# A helical minibinder against a DUF2188 protein

The target is a small DUF2188 domain-containing protein from the Terrabacteria group.

Target sequence: MADFTDSQAAVIRIERAEEGRWDLTLISDAGVRMGHGVYLFDASQDDDEDELEAAAEFVRDQGLSFERDAVVADGPDAFWAPLVPVA

Starting minibinder, 93 residues: SMTLEEKLNAHLFYFTDIMKGRVGGKILTNADKLEALKEQRVAVEEFIEELENSPEATKAELKLAKALLELIEGAIARLEVEVAEEEAEEKNN

Backbone model:
Amino acid sequence: MADFTDSQAAVIRIERAEEGRWDLTLISDAGVRMGHGVYLFDASQDDDEDELEAAAEFVRDQGLSFERDAVVADGPDAFWAPLVPVA
Amino acid sequence: SMTLEEKLNAHLFYFTDIMKGRVGGKILTNADKLEALKEQRVAVEEFIEELENSPEATKAELKLAKALLELIEGAIARLEVEVAEEEAEEKNN
């Protein structure tokens, strides 16, 4: 009956959707998508893109974190990281 | 041949495809998902052993592969309950 009521985000996928846009997808411990964020950087200001910091802020609002040295690349335009609760 | 990184990404995508219920254009029942996950669990256990024995494997890759195994095991446990409930309902109809 309620075996999915306590699903928790377990992995984040960080994926470039197009120039200047990164999609942040939370995948639950049941393997389903449970959250989505978007990071946009303003190329007109010559700012460095830091998609991992954006992802860190996104999950922090939800009580979660990941270590940057636990990030695994999937080519130049995507990353995975396991999520842990913020201590 | 595939790198360790490419193999890990393939396993992650395959898990998400199974859980979405669509693999290779086939729509999966809960029983289909359970069977596929049990096969994937074996493959991922073997892959973790490969990572542990490979000097080029990173700590990040091993951590993520172990996290994936935990997700697979949790999904199996939940789907076993769902499949048993579906089979009980079919017998009562």
């Amino acid at each position: 009956m309620a075996d999915f009521t306590d699903s928790q985000a377990a992995v984040i996928r960080i994926e470039r959707a197009e120039e200047g846009r990164w999609d942040l997808t939370l995948i639950s411990d049941a393997g389903v998508r449970m959250g989505h964020g978007v990071y946009l950087f303003d190329a007109s200001q010559d700012d460095d893109e830091d998609e991992l910091e954006a992802a860190a802020e996104f999950v922090r609002d939800q009580g979660l974190s990941f270590e940057r040295d636990a990030v695994v690349a999937d080519g130049p335009d995507a990353f995975w990281a396991p999520l842990v609760p913020v201590a | 041949s595939m790198t360790l990184e490419e193999k890990l990404n393939a396993h992650l995508f395959y898990f998400t495809d199974i859980m979405k219920g669509r693999v290779g254009g086939k729509i999966l029942t809960n029983a289909d998902k359970l069977e596929a996950l049990k096969e994937q669990r074996v493959a991922v256990e073997e892959f973790i052993e490969e990572l542990e024995n490979s000097p080029e494997a990173t700590k990040a890759e091993l951590k993520l592969a172990k996290a994936l195994l935990e997700l697979i095991e949790g999904a199996i446990a939940r789907l076993e309950v769902e499949v048993a409930e579906e089979e009980a309902e079919e017998k009562n109809n």

The site is built around strand residues of the target, including Ala10, Ile27, Trp80 and Pro82. One flanking loop carries Asp29 to Gly31, and another runs from Val71 to Asp74, just after a short helical stretch containing Ala70. The binder meets this surface with helices 1 and 3.

Every structure and outcome here comes from a computer prediction of the interface, not from measurement. Each variant is made from, and compared with, the parent sequence, meaning the best design so far.

## The surface around target Ala70, Val72 and Trp80

The first variant combines L12Y and A60E. Binder Leu12, on helix 1, rests against target Trp80, and binder Ala60, on helix 3, against target Ala70. Computed binding goes down sharply. The binder can no longer be placed reliably, so there are no new contacts to read, and either enlarged side chain could be responsible.

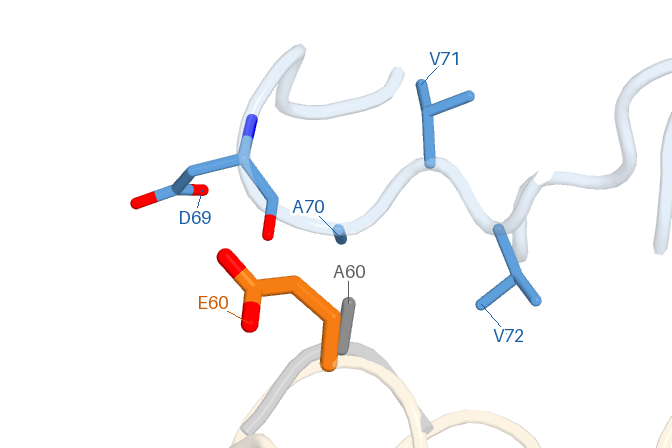
A60E laid onto the parent's pose, with the old side chain gray, the new one orange and target Asp69 to Val72 blue. Each close-up shows one of several predicted models, with close polar atoms joined by dashes; the text follows the consensus of the predictions, so the two can differ.

Next come N9Y, A60Y and L64I. Binder Asn9 hydrogen-bonds to target Asp74, Trp80 and the Ala73 backbone, binder Ala60 touches target Ala70, and binder Leu64 lies across target Val72, Trp80 and Pro82. The variant comes out far behind in the prediction, without a dependable binding mode. Lost hydrogen bonds, crowding and a reshaped hydrophobic contact are all plausible causes.

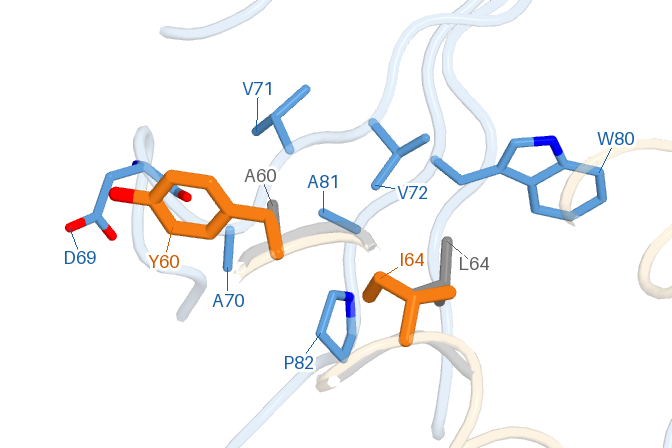
L64I and A60Y superposed on the parent's pose, with target Asp69 to Val72 and Trp80 to Pro82.

A60I, E61F and E82L make helix 3 more hydrophobic. Binder Ala60 and Glu61 contact target Ala70 and Val72 respectively, while binder Glu82 has no lasting partner. The modelled interface deteriorates badly and its geometry becomes uncertain. Extra nonpolar surface is apparently not enough in itself.

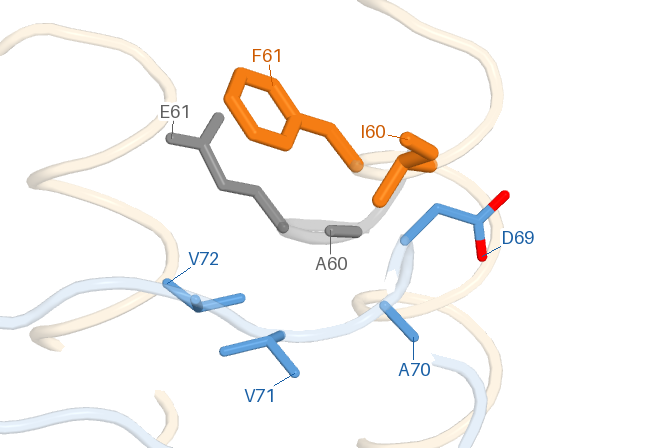
A60I and E61F beside target Asp69 to Val72.

A60W and R78K reach opposite ends of the site. Binder Ala60 sits on target Ala70, whereas binder Arg78 leans on target Phe4 and holds target Asp29 by a salt bridge and a backbone hydrogen bond. This pair is expected to hurt greatly, and no clear complex emerges. The indole may be too large, or lysine may keep arginine's charge without matching its hydrogen bonding.

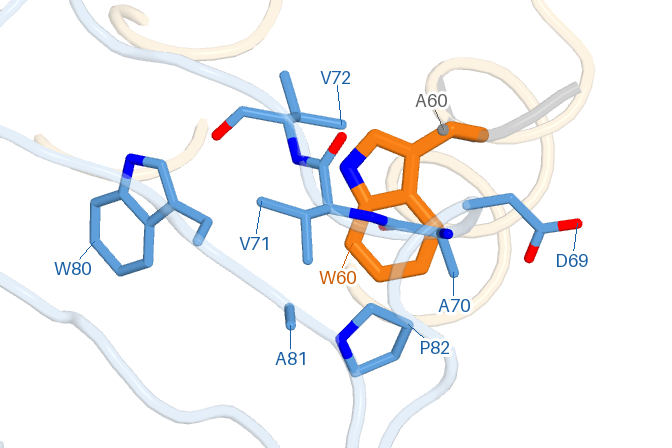
A60W on the parent's pose, with target Asp69 to Val72 and Trp80 to Pro82.

A60K changes only the binder alanine facing target Ala70. It underperforms heavily in silico, leaving the docking unresolved. A change at position 60 is therefore sufficient for a large loss, perhaps because there is room for little more than a methyl group.

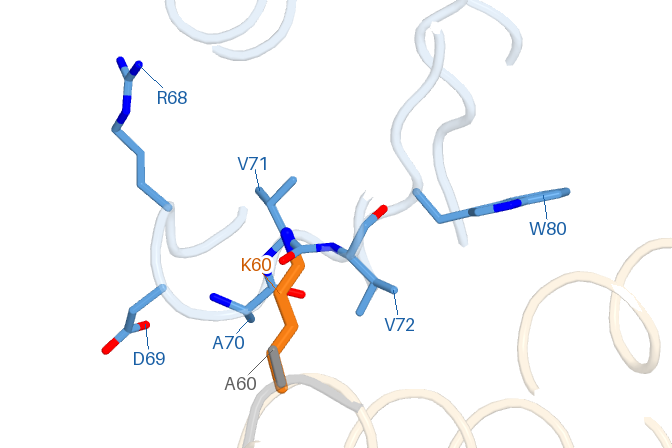
A60K overlaid on the parent's pose, near target Arg68 to Val72 and Trp80.

A60Y, now on its own, offers target Ala70 an uncharged aromatic ring in place of that methyl. Computed binding drops steeply, again with no trustworthy placement. Since lysine and tyrosine fare alike, bulk is a likelier explanation than charge.

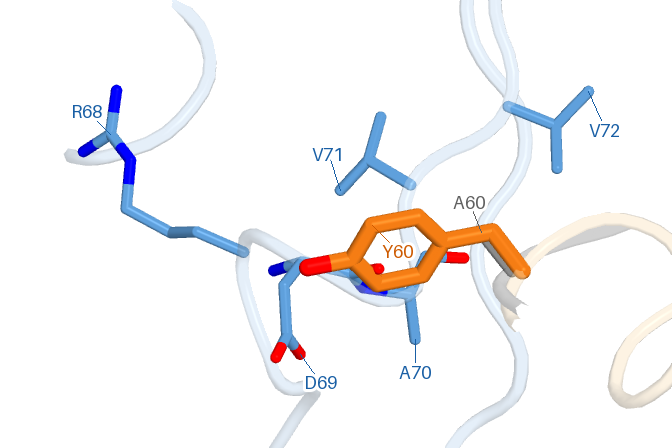
A60Y laid onto the parent's pose, with target Arg68 to Val72.

Another variant joins L8Y, N9G and A60M. Binder Leu8 touches target Val72, binder Asn9 bonds to target Ala73, Asp74 and Trp80, and binder Ala60 meets target Ala70. The prediction puts it far behind and settles on no firm arrangement. Glycine removes the side-chain hydrogen bonds and may loosen the helix, but the larger residues at 8 and 60 are also suspects.

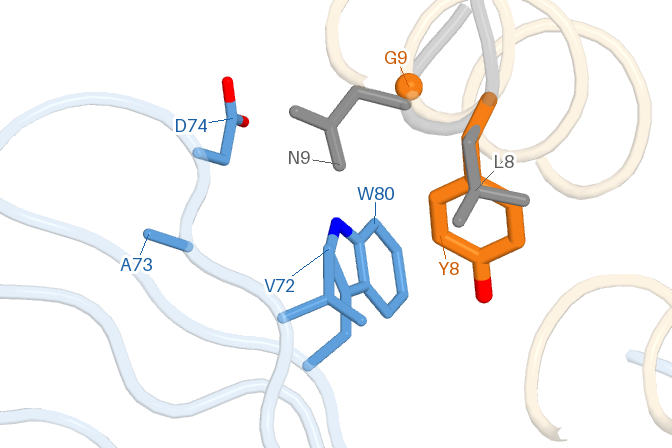
N9G and L8Y on the parent's pose, facing target Val72, Ala73, Asp74 and Trp80.

F15V and E61D both shorten side chains: binder Phe15 lies over target Gly31, and binder Glu61 runs alongside target Val72. The modelled interface deteriorates severely, and its contacts cannot be assigned. The replacements may fall short of their partners, and both are poorer helix formers than the originals.

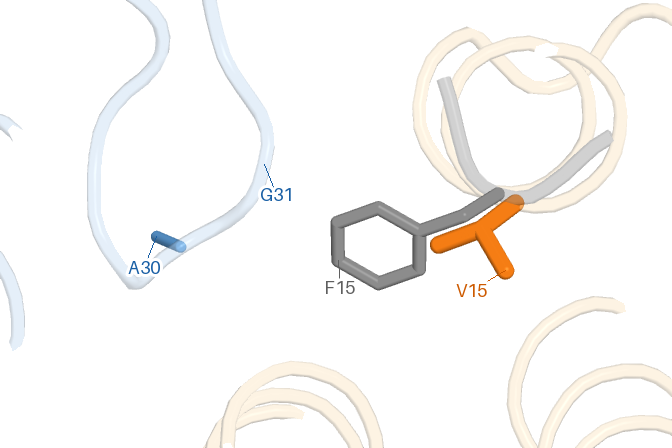
F15V superposed on the parent's pose, next to target Ala30 and Gly31.

L12S puts a small polar residue where binder Leu12 covers target Trp80. This substitution is expected to hurt a great deal. The binder loses its defined position, which suggests that hydrophobic cover for the indole is central to the interface.

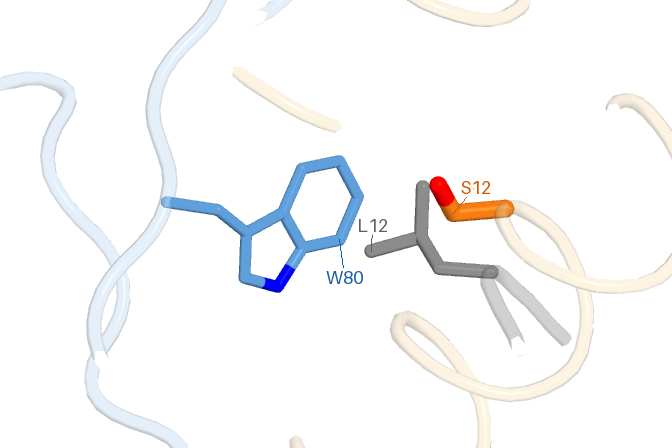
L12S opposite target Trp80.

A60I with R78F alters both the binder alanine against target Ala70 and the binder arginine that engages target Phe4 and Asp29. In silico it underperforms by a wide margin, with no convincing complex. Phenylalanine cannot form the salt bridge, though the branched isoleucine at 60 might account for the loss alone.

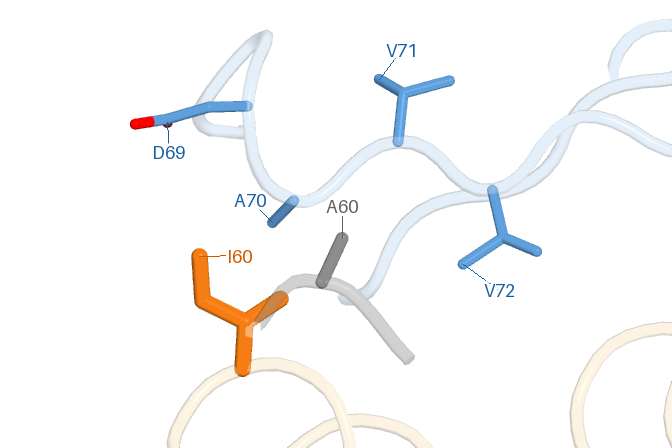
A60I with target Asp69 to Val72.

L12F and L64K replace the binder leucines that share target Trp80, the latter also reaching target Val72 and Pro82. Computed binding goes far down and the orientation is left in doubt. Burying a lysine in this nonpolar patch is probably costly, but its effect cannot be separated from the phenylalanine's.

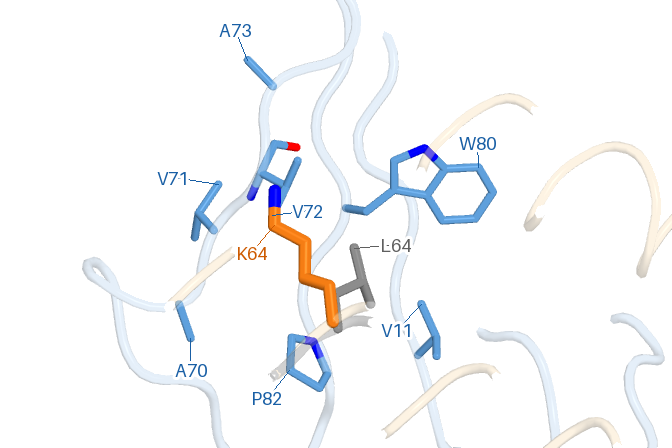
L64K on the parent's pose, among target Val11, Ala70 to Ala73, Trp80 and Pro82.

A60D swaps the binder methyl at target Ala70 for a short acidic side chain. It comes out far behind in the prediction, with no reliable fit. Basic, aromatic and acidic residues have now each been tried singly here, and limited space is the simplest reading of them all.

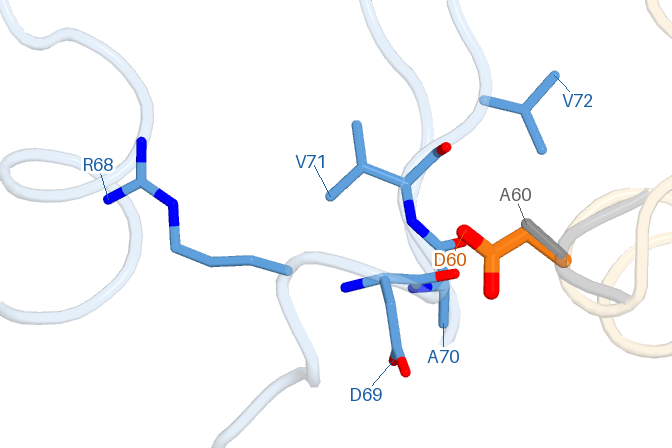
A60D overlaid on the parent's pose, beside target Arg68 to Val72.

N9M replaces the binder amide that bonds to target Ala73, Asp74 and Trp80 with a flexible, nonpolar chain. The modelled interface deteriorates, though less drastically than in the preceding variants. The placement is too uncertain to interpret, but methionine's inability to make those bonds is a likely cause. The starting design remains the parent sequence.

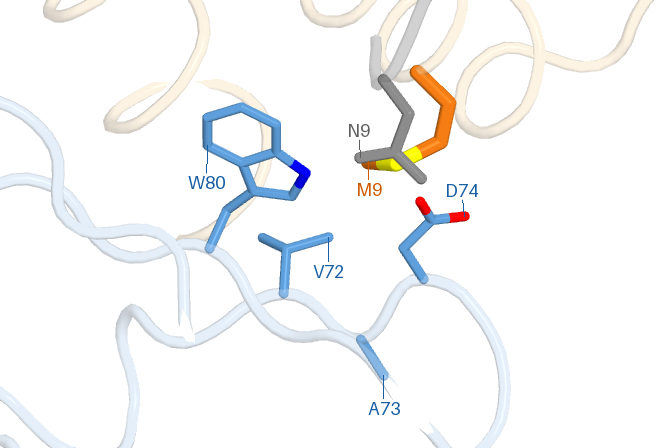
N9M near target Val72, Ala73, Asp74 and Trp80.

## The target's strands and flanking loops

E5Q and L71V act on different helices. Binder Glu5 rests on target Ala73, and binder Leu71 on target Ala10 and Asp29. Computed binding goes up substantially, and this variant becomes the parent sequence.

Binder Gln5 now hydrogen-bonds to the target Ala73 backbone, while binder Val71 meets target Ala9, Ala10 and Ser28. Elsewhere, binder Ala67 gains contact with target Pro82 and binder Ala75 with target Asp29, although binder Arg78 loses its bond to that aspartate's backbone. Removing a negative charge near an acidic target may help, as may a reseating of helix 3, but neither substitution is tested alone.

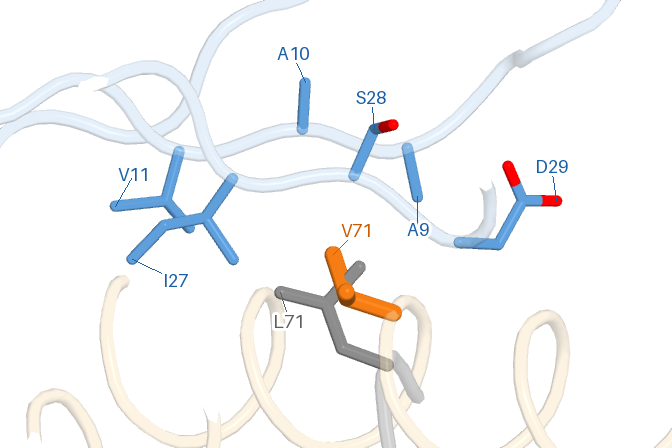
L71V with target Ala9 to Val11 and Ile27 to Asp29.

On that background come F13H, T16L and V71L. Binder Phe13 contacts target Arg13 and Trp80, binder Thr16 touches target Val32, and binder Val71 sits against target Ala9, Ala10 and Ser28. The variant outperforms the parent sequence in silico, and all three substitutions are carried forward.

Binder His13 stays against target Trp80 and adds a hydrogen bond to target Asp74. Binder Leu16 spans target Ile27, Val32 and Trp80, and the restored Leu71 covers target Ala10, Val11 and Ile27 to Asp29. Binder Leu8 and Asn9 regain target Val72 and the Ala73 backbone respectively, while binder Met19 leaves target Gly31. The gain plausibly reflects better polar matching and fuller burial around the tryptophan. Because position 71 changes in company both times, its preference between leucine and valine remains open.

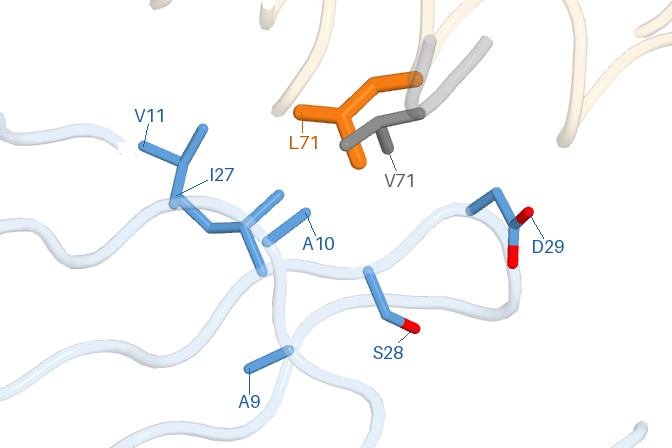
V71L with target Ala9 to Val11 and Ile27 to Asp29.

L12F, H13Y and A60F introduce larger, aromatic side chains. Binder Leu12 and His13 both touch target Trp80, the histidine also bonds to target Asp74, and binder Ala60 faces target Ala70. The combination is expected to hurt severely, and it yields no credible docking. Phenylalanine at 60 fits the earlier pattern of excess bulk, although crowding around the tryptophan could contribute.

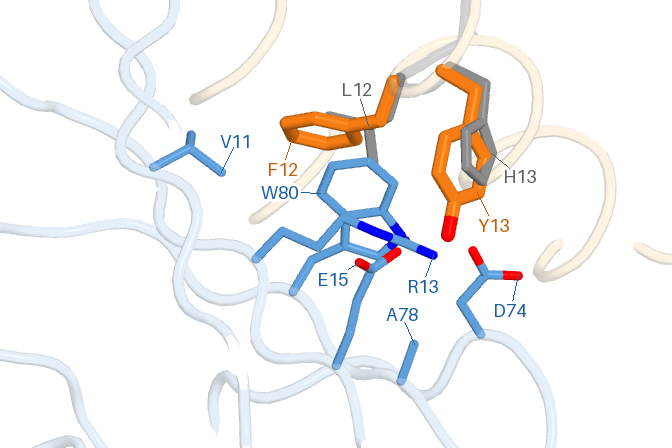
H13Y and L12F on the parent's pose, with target residues including Arg13, Asp74 and Trp80.

A67T modestly enlarges the binder residue lying against target Pro82. The modelled interface improves, and threonine enters the parent sequence. Binder Thr67 keeps the same partner, and the contact changes occur elsewhere. Binder Leu16 and Met19 pick up target Gly31, and binder Arg78 recovers its bond to the target Asp29 backbone. Meanwhile binder Phe15, Leu16 and Leu64 let go of target Ile27, Val32 and Val11 respectively. Threonine may fill the space by the proline better and shift the helices a little, but these mixed changes do not clearly explain the gain.

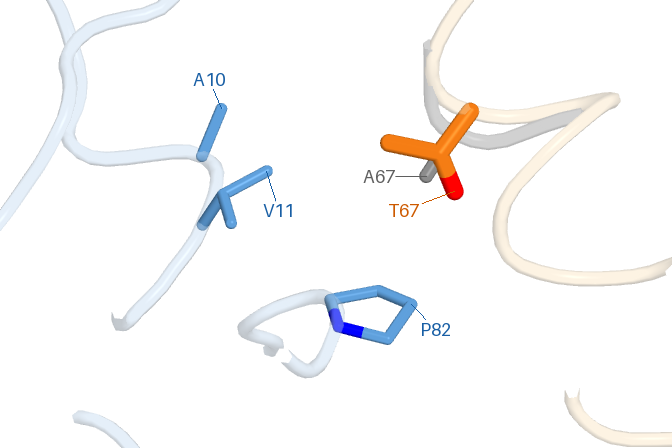
A67T beside target Ala10, Val11 and Pro82.

N9I is paired with A88K. Binder Asn9 bonds to target Asp74, Trp80 and the Ala73 backbone, whereas binder Ala88 makes no consistent contact. The variant falls far behind in the prediction and is not kept. Binder Ile9 still touches target Asp74 and Trp80 but makes no hydrogen bonds to them, and binder Lys88 finds no regular partner. Binder Gln5 regains a bond to the target Ala73 backbone, while binder Leu64 loses target Trp80. Losing the asparagine's network is the likeliest cause, consistent with N9M, though an effect of the lysine is not excluded.

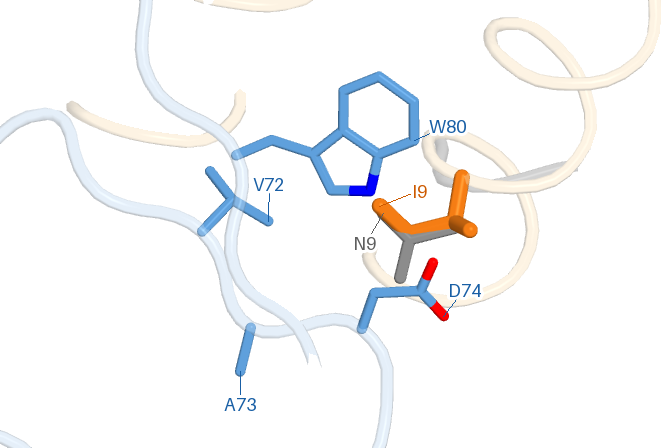
N9I facing target Val72, Ala73, Asp74 and Trp80.

## The interface as a whole

The best design carries E5Q, F13H, T16L and A67T, with position 71 back at leucine. It comes out far ahead of the starting design in the prediction, and its interface is modelled with confidence.

Final sequence: SMTLQEKLNAHLHYFLDIMKGRVGGKILTNADKLEALKEQRVAVEEFIEELENSPEATKAELKLAKTLLELIEGAIARLEVEVAEEEAEEKNN

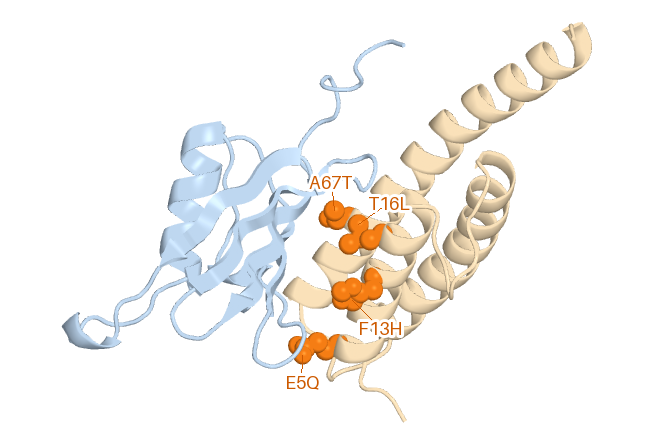
The whole final complex, with the target pale blue, the binder pale orange and the side chains that differ from the start as orange spheres.

The predictions favor a binder that surrounds target Trp80 with aliphatic side chains and supplies hydrogen bonds beside it. Leucines at binder positions 12, 16 and 64 provide the cover, with the most direct evidence for Leu12. Binder Asn9 ties together target Ala73, Asp74 and Trp80, supported by binder His13. That histidine, Leu16 and a neutral Gln5 belong to favorable combinations, although their individual contributions are unknown.

Along helix 3, the predictions favor alanine at 60, threonine over alanine at 67, and an aliphatic residue at 71. At the edges, the best model retains binder Phe15 and Met19 over target Gly31, binder Leu8 and Glu61 against target Val72, binder Lys63 in a salt bridge with target Glu67, and binder Arg78 bonded to the target Asp29 backbone.

The changes to avoid are a small polar residue at binder position 12, a nonpolar replacement for Asn9, and probably a buried charge at 64. Above all, position 60 should stay small, since every variant that enlarges it shows a large loss of computed binding.